The target was a cytochrome P460 domain-containing protein from Steroidobacter, and the sequence used may represent only one domain of it. Its binding site spanned a set of strands bearing both charged and hydrophobic side chains, adjoining helical segments, and loops from near both ends of the chain. The binder was an 82-residue minibinder. All structures and outcomes described here came from computed predictions of the interface, and no affinity was measured.

Target sequence: MLLGQSASSEGTPAAAAPTTDRVGFPKDYRTRFKVLGVIVKEQALRVSTVYGNEQAATVTSRDHLPFPEGSIILVEFSDALRDANNQVVRDANGALQRGEVDHIDVMKRGKGFGETYGENRSGEWEFTGYRLDGSYTTPPEKSAQCAACHRTAGPENDFVFRMRAAPARM

Starting binder sequence: GVIPAEDVSEEVFLYVLSLAKRGASVEIVRDDDGNRYVLVYFNGDTVIIPLDEFMRYFGDHFNVRIEDNRVRISIDAYNAPV

The two are predicted to dock like this:
Amino acid sequence: MLLGQSASSEGTPAAAAPTTDRVGFPKDYRTRFKVLGVIVKEQALRVSTVYGNEQAATVTSRDHLPFPEGSIILVEFSDALRDANNQVVRDANGALQRGEVDHIDVMKRGKGFGETYGENRSGEWEFTGYRLDGSYTTPPEKSAQCAACHRTAGPENDFVFRMRAAPARM
Amino acid sequence: GVIPAEDVSEEVFLYVLSLAKRGASVEIVRDDDGNRYVLVYFNGDTVIIPLDEFMRYFGDHFNVRIEDNRVRISIDAYNAPV
């Protein structure tokens, strides 16, 4: 299965990351948070729903950046809805609909957050991933890659990809 | 061996990020039973990932699109995670 043997080198330290979860499981996010967007991944047969808490929802344009302290943004990753014959279900416009939730990826902005990521730091954001039962898909100590990826969104977007300017329409 | 997409190492994930940043494509191959896989050449090794898992897992983070027996990987504002 995995290419790595059990005899991994002692000289390969884990990437720097938080040792505690300062993000926290976002209880009742479907009722307490606002939907910020929906992304349909047609070829992957998945639907991503973006939620933000009250603080995050105040940022509706780049002119409102940076996100307020305490902002929580999450993405709900759902498989496409399927019927009893295991066929995808589409709405009237032909779009895939949200089915079973696989997991959520969550980021939270806080004063001094992100300091442990070192070179991978993406501002004052920290990252986790959870299943809906609260168990981790990405615990804080394994979140360095989240920070590294988000760093590429840039400080001008407060490290949030959805704040990037869209290309001009052609 | 074949590795589930969610089990790739952090180094492999960051390598896929580098491919996405330059809009690179990765090769799709088939086994004798017709199952499709993605080959990721990383540090002299080949990481083999089931195609459907590749599309699902990396499609959560990047824009992934099947084109001419390859998967094109990119980053844009509409397909990136938050």
């Amino acid at each position: 299965m995995l290419l790595g043997q059990s005899a991994s080198s002692e000289g390969t330290p884990a990437a720097a990351a938080p040792t505690t979860d300062r993000v926290g499981f976002p209880k009742d996010y479907r009722t307490r948070f606002k939907v910020l967007g929906v992304i349909v991944k047609e070829q992957a047969l998945r639907v991503s729903t973006v939620y933000g808490n009250e603080q995050a929802a105040t940022v509706t344009s780049r002119d409102h950046l940076p996100f307020p302290e305490g902002s929580i943004i999450l993405v709900e990753f759902s498989d496409a809805l399927r019927d009893a014959n295991n066929q995808v279900v589409r709405d009237a416009n032909g779009a895939l609909q949200r089915g079973e939730v696989d997991h959520i990826d969550v980021m939270k902005r806080g004063k001094g957050f992100g300091e442990t990521y070192g070179e991978n730091r993406s501002g004052e954001w920290e990252f986790t991933g959870y299943r809906l039962d609260g168990s981790y898909t990405t615990p804080p100590e394994k979140s360095a890659q989240c920070a590294a990826c988000h760093r590429t969104a840039g400080p001008e977007n407060d490290f949030v990809f959805r704040m990037r300017a869209a290309p001009a329409r052609m | 061996g074949v590795i589930p997409a969610e089990d790739v190492s952090e180094e492999v994930f960051l390598y896929v990020l580098s491919l996405a940043k330059r809009g690179a494509s990765v090769e799709i191959v088939r086994d004798d039973d017709g199952n499709r896989y993605v080959l990721v050449y990383f540090n002299g090794d080949t990481v083999i990932i089931p195609l459907d898992e590749f599309m699902r897992y990396f499609g959560d983070h990047f824009n992934v699109r099947i084109e001419d027996n390859r998967v094109r990987i990119s980053i844009d504002a509409y397909n990136a995670p938050v």

In the starting model, the binder's first helix lay against target Gln145, Cys149 and Thr152. On its second helix, Arg56 formed salt bridges with target Asp79 and Asp102, and Asp60 formed one with target Arg46. The binder's backbone made hydrogen bonds to target Lys41 and Gln43, while its C-terminal loop rested on target Val50, Ile73, Val75, Phe161 and Arg162. Each step introduced one or more swaps into the best binder so far, called the parent sequence, and was judged against it.

In step 1, R65A left the predicted likelihood of binding about the same. Binder Arg65, on the fourth strand, had only grazed target Gln43, and alanine did likewise, although the pose shifted. The long, charged side chain appeared to contribute little there. The parent sequence was retained.

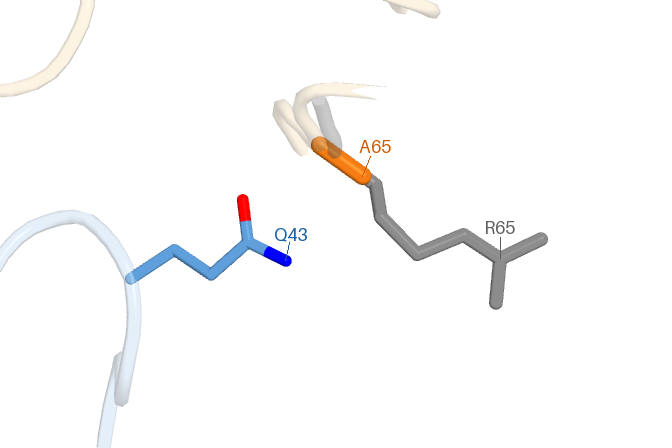
R65A beside target Gln43, with the old side chain in gray, the new one in orange and target residues in blue. Dashes in these pictures mark polar contacts in a single prediction; a bond that most other predictions lack is treated as absent in the text.

Step 2 introduced A80M, and the binder became more likely to bind, by the model. Position 80, in the C-terminal loop, lay against target Phe161 both before and after the swap. Methionine is long and flexible and may have covered the aromatic ring better than a methyl group could. The pose also moved, adding hydrogen bonds from binder Glu11 to target Thr12 and from the backbone of binder Pro81 to target Arg162, and bringing binder Val82 against target His150. The benefit may therefore have been partly indirect. This variant became the parent sequence.

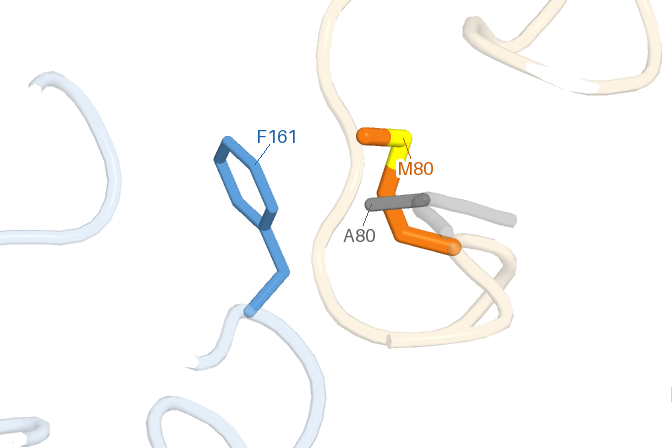
A80M next to target Phe161.

A77P, in step 3, made no appreciable difference in the model. Proline rested on target Arg164 as alanine had, while binder Leu17 lost contact with target Ala148. The loop seemed to tolerate proline's restricted backbone without profiting from it, and the swap was set aside.

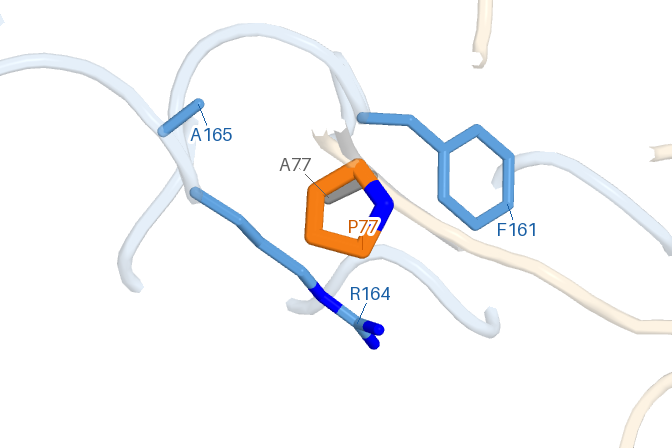
A77P with target Phe161, Arg164 and Ala165.

With F62V in step 4, the model rated the binder much less likely to bind. Binder Phe62, in the loop after the second helix, had lain against target Cys149. No reliable pose emerged for the variant, so its contacts could not be assessed. A short, branched valine may have failed to fill the space occupied by the ring, either at the interface or within the binder itself. Phenylalanine stayed.

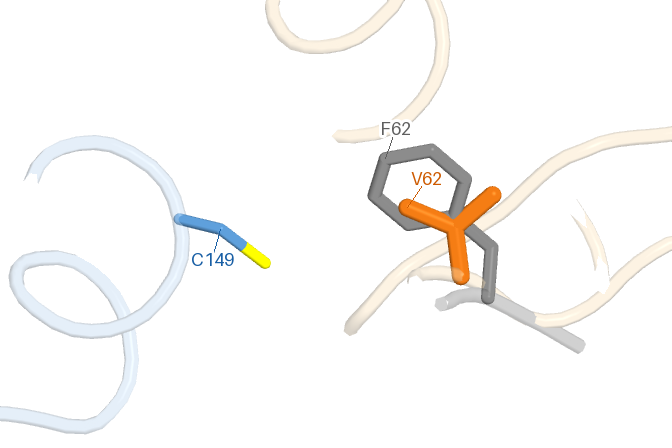
F62V near target Cys149.

Step 5 tested G59Y, which made binding far less likely, by the model. Binder Gly59, on the second helix, had hydrogen-bonded to target Lys41 through its backbone, and the tyrosine variant could not be placed with confidence. Where the main chain approaches the target so closely, a bulky ring plausibly had too little room. The swap was discarded.

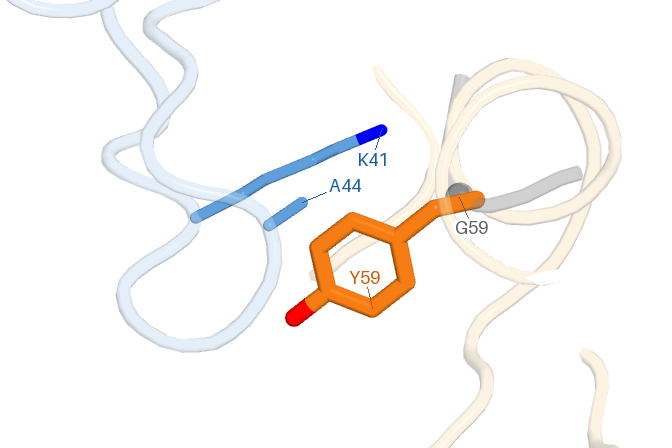
G59Y with target Lys41 and Ala44.

Step 6 combined H61Y, A77P and Y78A, giving a design that was more likely to bind, by the model. Binder His61 had only brushed target Asp105, whereas tyrosine lay against target Phe77 and hydrogen-bonded to His103 and Asp105. Its ring and hydroxyl suited this mixed aromatic and polar patch. In the binder's loop, position 77 left target Arg164 for marginal contact with Phe161 and Arg162, and position 78 left target Ala165 for marginal contact with Ile39. The backbone bond from binder Pro81 to target Arg162 disappeared. A77P had been neutral alone, but the gain could not be assigned to any one swap. All three were carried forward.

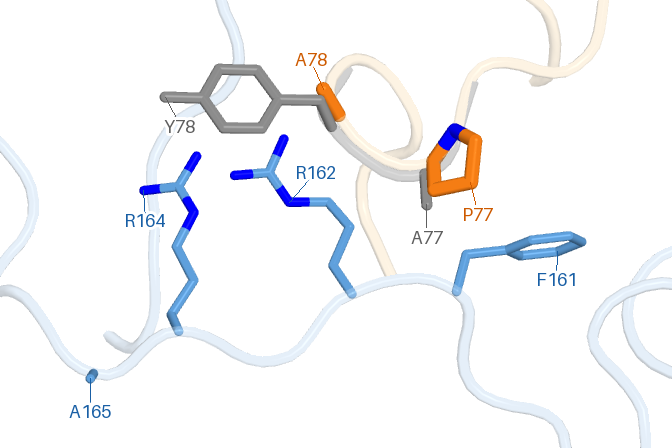
A77P and Y78A with target Phe161, Arg162, Arg164 and Ala165.

After L14F in step 7, the binder was about as likely to bind as the parent sequence, by the model. Binder Leu14, on the first helix, had rested on target Gln145, and phenylalanine extended this contact to Ala15, Ala144 and Ala148. Small alanine side chains leave room for a flat ring, yet the wider coverage brought no predicted advantage on its own. The swap was not adopted at this step.

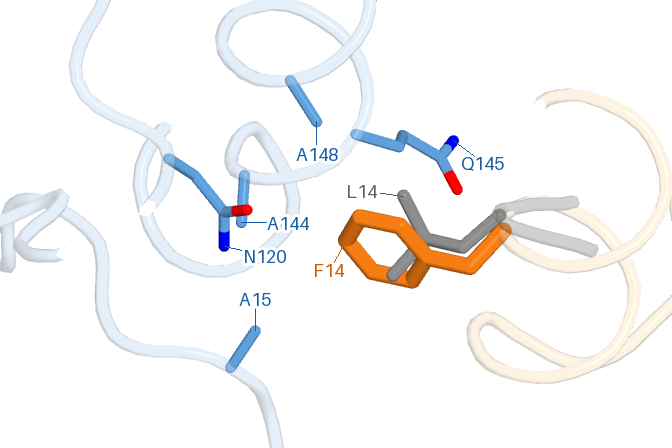
L14F among target Ala15, Asn120, Ala144, Gln145 and Ala148.

Step 8 brought together K21L, I66V and M80I, and the model found the result less likely to bind. Each binder position kept its partner: Leu21 touched target Thr152, the backbone of Val66 bonded to target Gln43, and Ile80 lay on target Phe161. Elsewhere, binder Pro77 gained contact with target Ala165, but Glu11 no longer rested on target Thr12, Leu14 left target Gln145, and Tyr61 lost its bond to target His103. The swaps may have loosened the overall fit, although the contacts did not show which was responsible. None was kept.

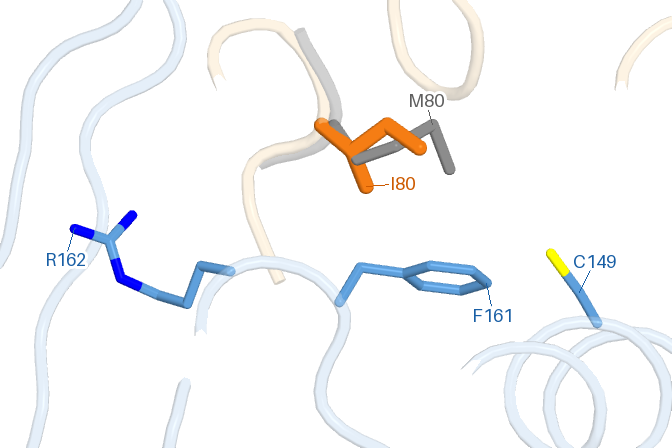
M80I with target Cys149, Phe161 and Arg162.

In step 9, L14F, E53D and G59S together made the design more likely to bind, by the model. Binder Phe14 again covered target Ala15, Ala144, Gln145 and Ala148, while position 53 had no consistent target contact with either acid. Binder Ser59 preserved the backbone bond to target Lys41 and also nestled against that residue, suggesting that a small side chain fitted where tyrosine had not. Because L14F alone had been neutral, the gain probably required at least one of the other swaps. It came even though binder Lys21 left target Thr152 and binder Tyr61 lost its bonds to target His103 and Asp105, so those contacts seemed dispensable. This variant became the parent sequence.

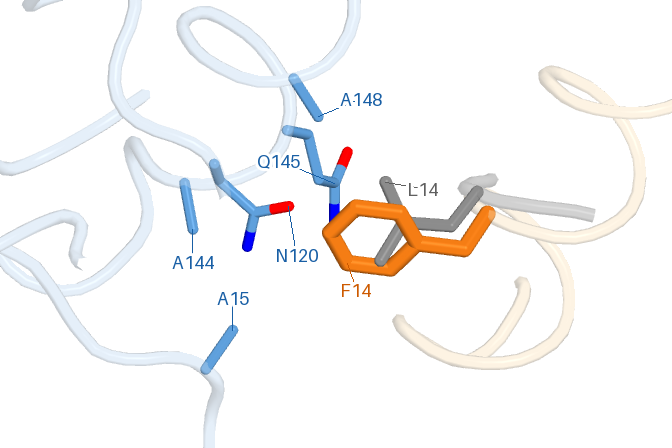
L14F with target Ala15, Asn120, Ala144, Gln145 and Ala148.

D33R, in step 10, left the model's assessment essentially unchanged. This binder loop position made no lasting target contact as either aspartate or arginine, which probably explained why reversing its charge mattered so little. The parent sequence stood.

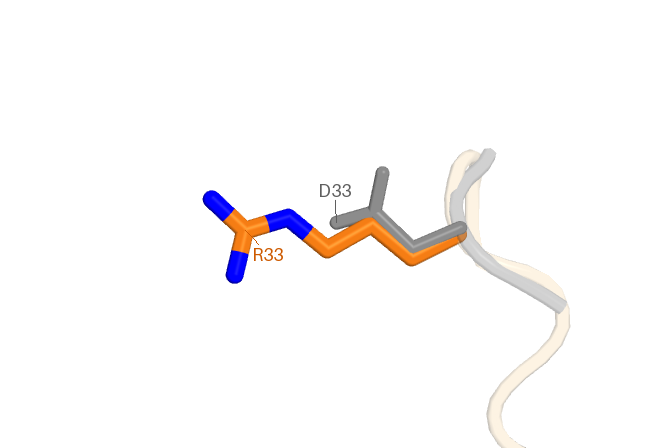
D33R, with no target residue close enough to be drawn.

Step 11 applied E11I, F14L and F62K, and the variant was much less likely to bind, by the model. In the parent sequence, binder Glu11 lay on target Thr12, Phe14 covered the alanine-rich patch around target Gln145, and the backbone of Phe62 bonded to target Lys41. The variant had no dependable pose. Leucine at position 14 had served in earlier designs, whereas replacing Phe62 had already proved costly, making F62K a plausible cause, though E11I could not be excluded. All three were dropped.

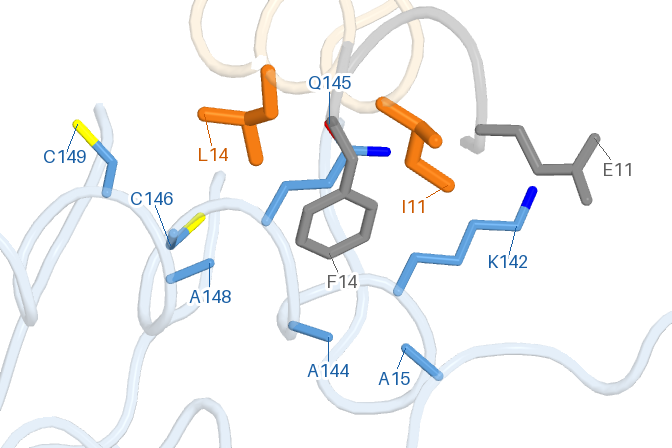
F14L and E11I, laid onto the pose of the parent sequence, with target residues including Ala15, Ala144, Gln145 and Ala148.

R56Q, Y61R and A78L, combined in step 12, left the binder neither more nor less likely to bind, by the model. Binder Gln56 still lay against target Arg46. It gave up the salt bridges to target Asp79 and Asp102, but also removed a positive charge from beside Arg46, and these effects may have offset each other. Binder Arg61, like the tyrosine before it, made only glancing contacts. Binder Leu78 rested on target Ala165 in place of the backbone bond from Ala78 to target Arg162. Binder Lys21 and Pro77 gained contact with target Thr152 and Arg164, respectively, while Phe62 lost its bond to target Lys41. The swaps were not retained.

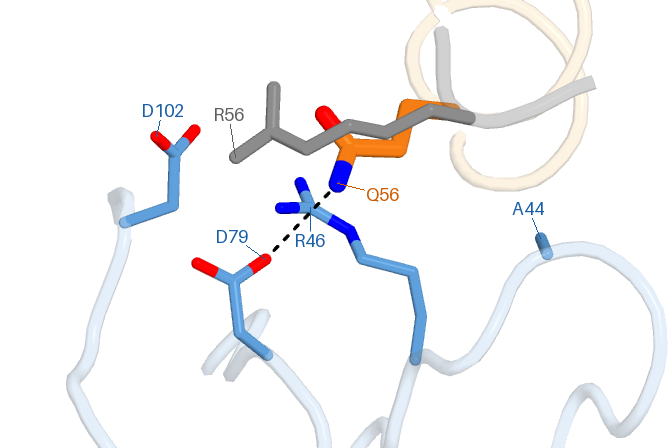
R56Q with target Ala44, Arg46, Asp79 and Asp102.

By the model, E10V in step 13 made the design less likely to bind. Binder Glu10 had lain against target Ala15 and hydrogen-bonded to its backbone. Valine, short and unable to form such a bond with its side chain, only skimmed target Ala15 and Gln145. Binder Phe14 also lost Ala15, although Lys21 regained target Thr152. The glutamate may thus have helped hold the target's N-terminal loop against the first helix, and it was kept.

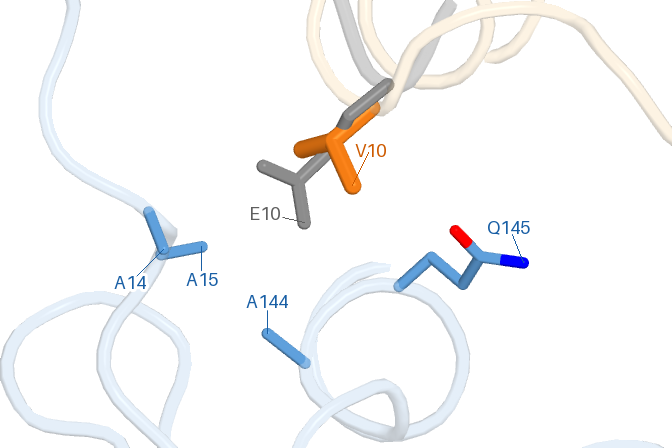
E10V with target Ala14, Ala15, Ala144 and Gln145.

Step 14 made the swap V82F, which the model judged less likely to bind. The binder's terminal valine had sat among target Val50, Ile73, Val75 and His150, with backbone bonds to Phe161 and Arg162. Phenylalanine reached target Asp105 and Met107 but lost Val50 and the bond to Arg162. Binder Lys21, Pro77 and Pro81 picked up contacts, whereas the backbone bonds from binder Phe62 to target Lys41 and from Ala78 to target Arg162 were lost. The ring seemed too large to occupy this pocket without displacing the tail. Valine remained.

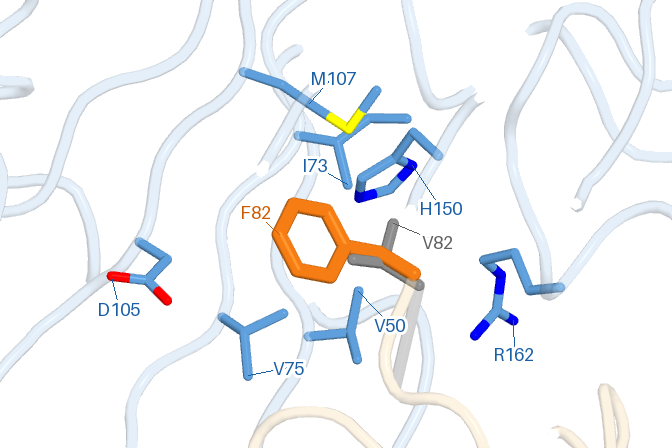
V82F with target Val50, Ile73, Val75, Asp105, Met107, His150 and Arg162.

The combination of E10D, F14Y and N63K in step 15 was far less likely to bind, by the model. Binder Asp10, shorter than glutamate by a methylene group, no longer held target Ala15. Binder Tyr14 hydrogen-bonded to the backbone of target Gln145 and lay against that residue, but left the surrounding alanines. Binder Lys63 lost the light contact that asparagine had made with target Lys41, and binder Ser59 and Phe62 also lost contacts there. Repulsion between the lysines was possible, but the swaps could not be separated. The parent sequence was unchanged.

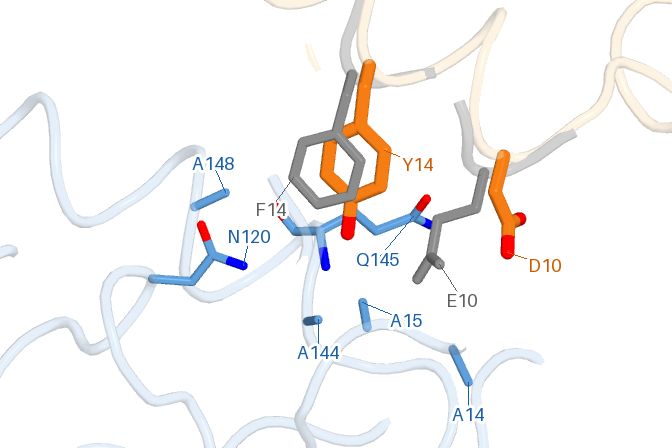
F14Y and E10D with target Ala14, Ala15, Asn120, Ala144, Gln145 and Ala148.

In step 16, N63D yielded a binder more likely to bind, by the model. Position 63, on the fourth strand, touched target Lys41 only lightly before and after. Target Arg162 gained a bond from the backbone of binder Met80 and lost the one with Val82. These contacts did not clearly explain the gain. Longer-range attraction between aspartate and Lys41 would fit both this result and that of the Lys63 variant, although no salt bridge appeared. The swap was carried forward.

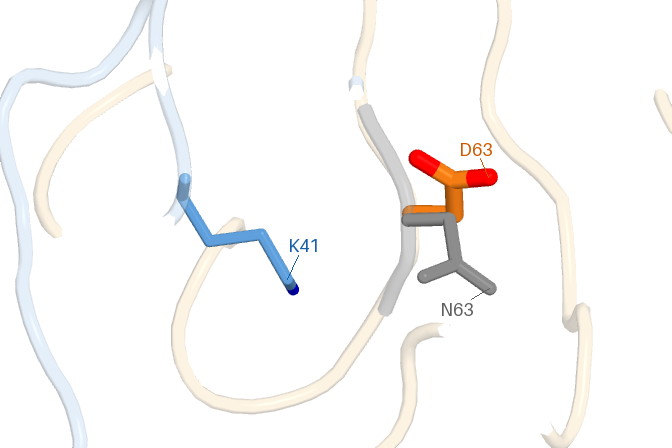
N63D near target Lys41.

Step 17 introduced L17V, N79L and M80F, leaving the design much less likely to bind, by the model. Binder Val17 lost the contacts that leucine had made with target Ala148 and Cys149. Binder Leu79 lay on target Ile39 and no longer made the backbone bond to Lys41. Binder Phe80 stayed on target Phe161 but lost the backbone bond to Arg162. The pose shifted, and although binder Pro77 gained target Arg164, Glu10 lost its hold on target Ala15 and Glu11 no longer rested on target Thr12. Both ends of the binder appeared to be disturbed, with no single swap identifiable as the cause. The variant was discarded.

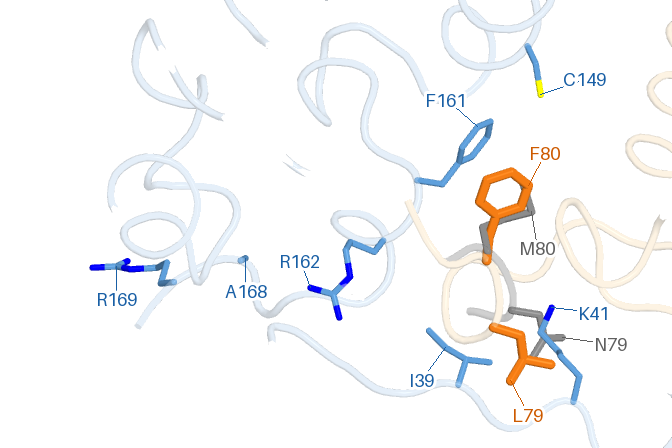
M80F and N79L with target residues including Ile39, Lys41, Phe161 and Arg162.

The best design overall was the one from step 16, carrying L14F, E53D, G59S, H61Y, N63D, A77P, Y78A and A80M. It was far more likely to bind than the starting binder, by the model, and its interface was predicted with confidence.

Final binder sequence: GVIPAEDVSEEVFFYVLSLAKRGASVEIVRDDDGNRYVLVYFNGDTVIIPLDDFMRYFSDYFDVRIEDNRVRISIDPANMPV

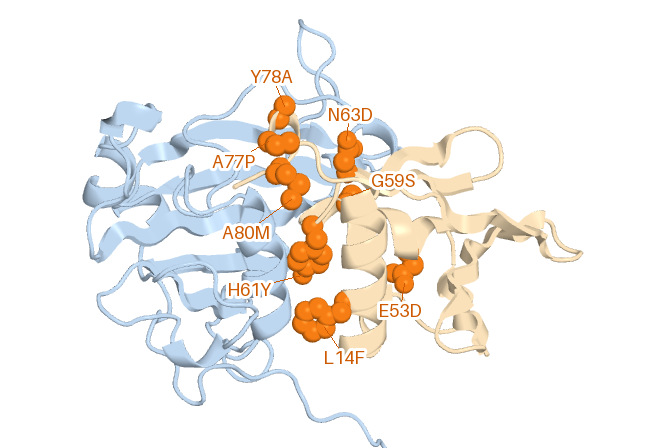
The whole final complex, with the target in pale blue, the binder in pale orange and the side chains that differ from the start as orange spheres.

On the binder's first helix, the predictions favored a long polar side chain, Glu10, that could reach the backbone of target Ala15, with Glu11 bonding to target Thr12. Phe13, Phe14 and Leu17 provided hydrophobic cover for the target surface around Gln145, Ala148 and Cys149. Around target Lys41, they favored a close backbone approach, with glycine or serine at binder position 59, phenylalanine at 62 and aspartate at 63. Binder Asp60 paired with target Arg46, and the backbone of Ile66 with target Gln43, although the salt bridges of binder Arg56 appeared replaceable. In the tail, they favored a flexible methionine at position 80 against target Phe161, a compact valine at 82 against target Ile73 and Val75, and backbone bonds to target Phe161 and Arg162. The changes to avoid, according to the predictions, were bulky rings at binder positions 59 and 82, replacement of Phe62 and shortening of Glu10. Variants containing Lys63, Val17 or substitutes for Met80 were also disfavored, though only in combination with other swaps.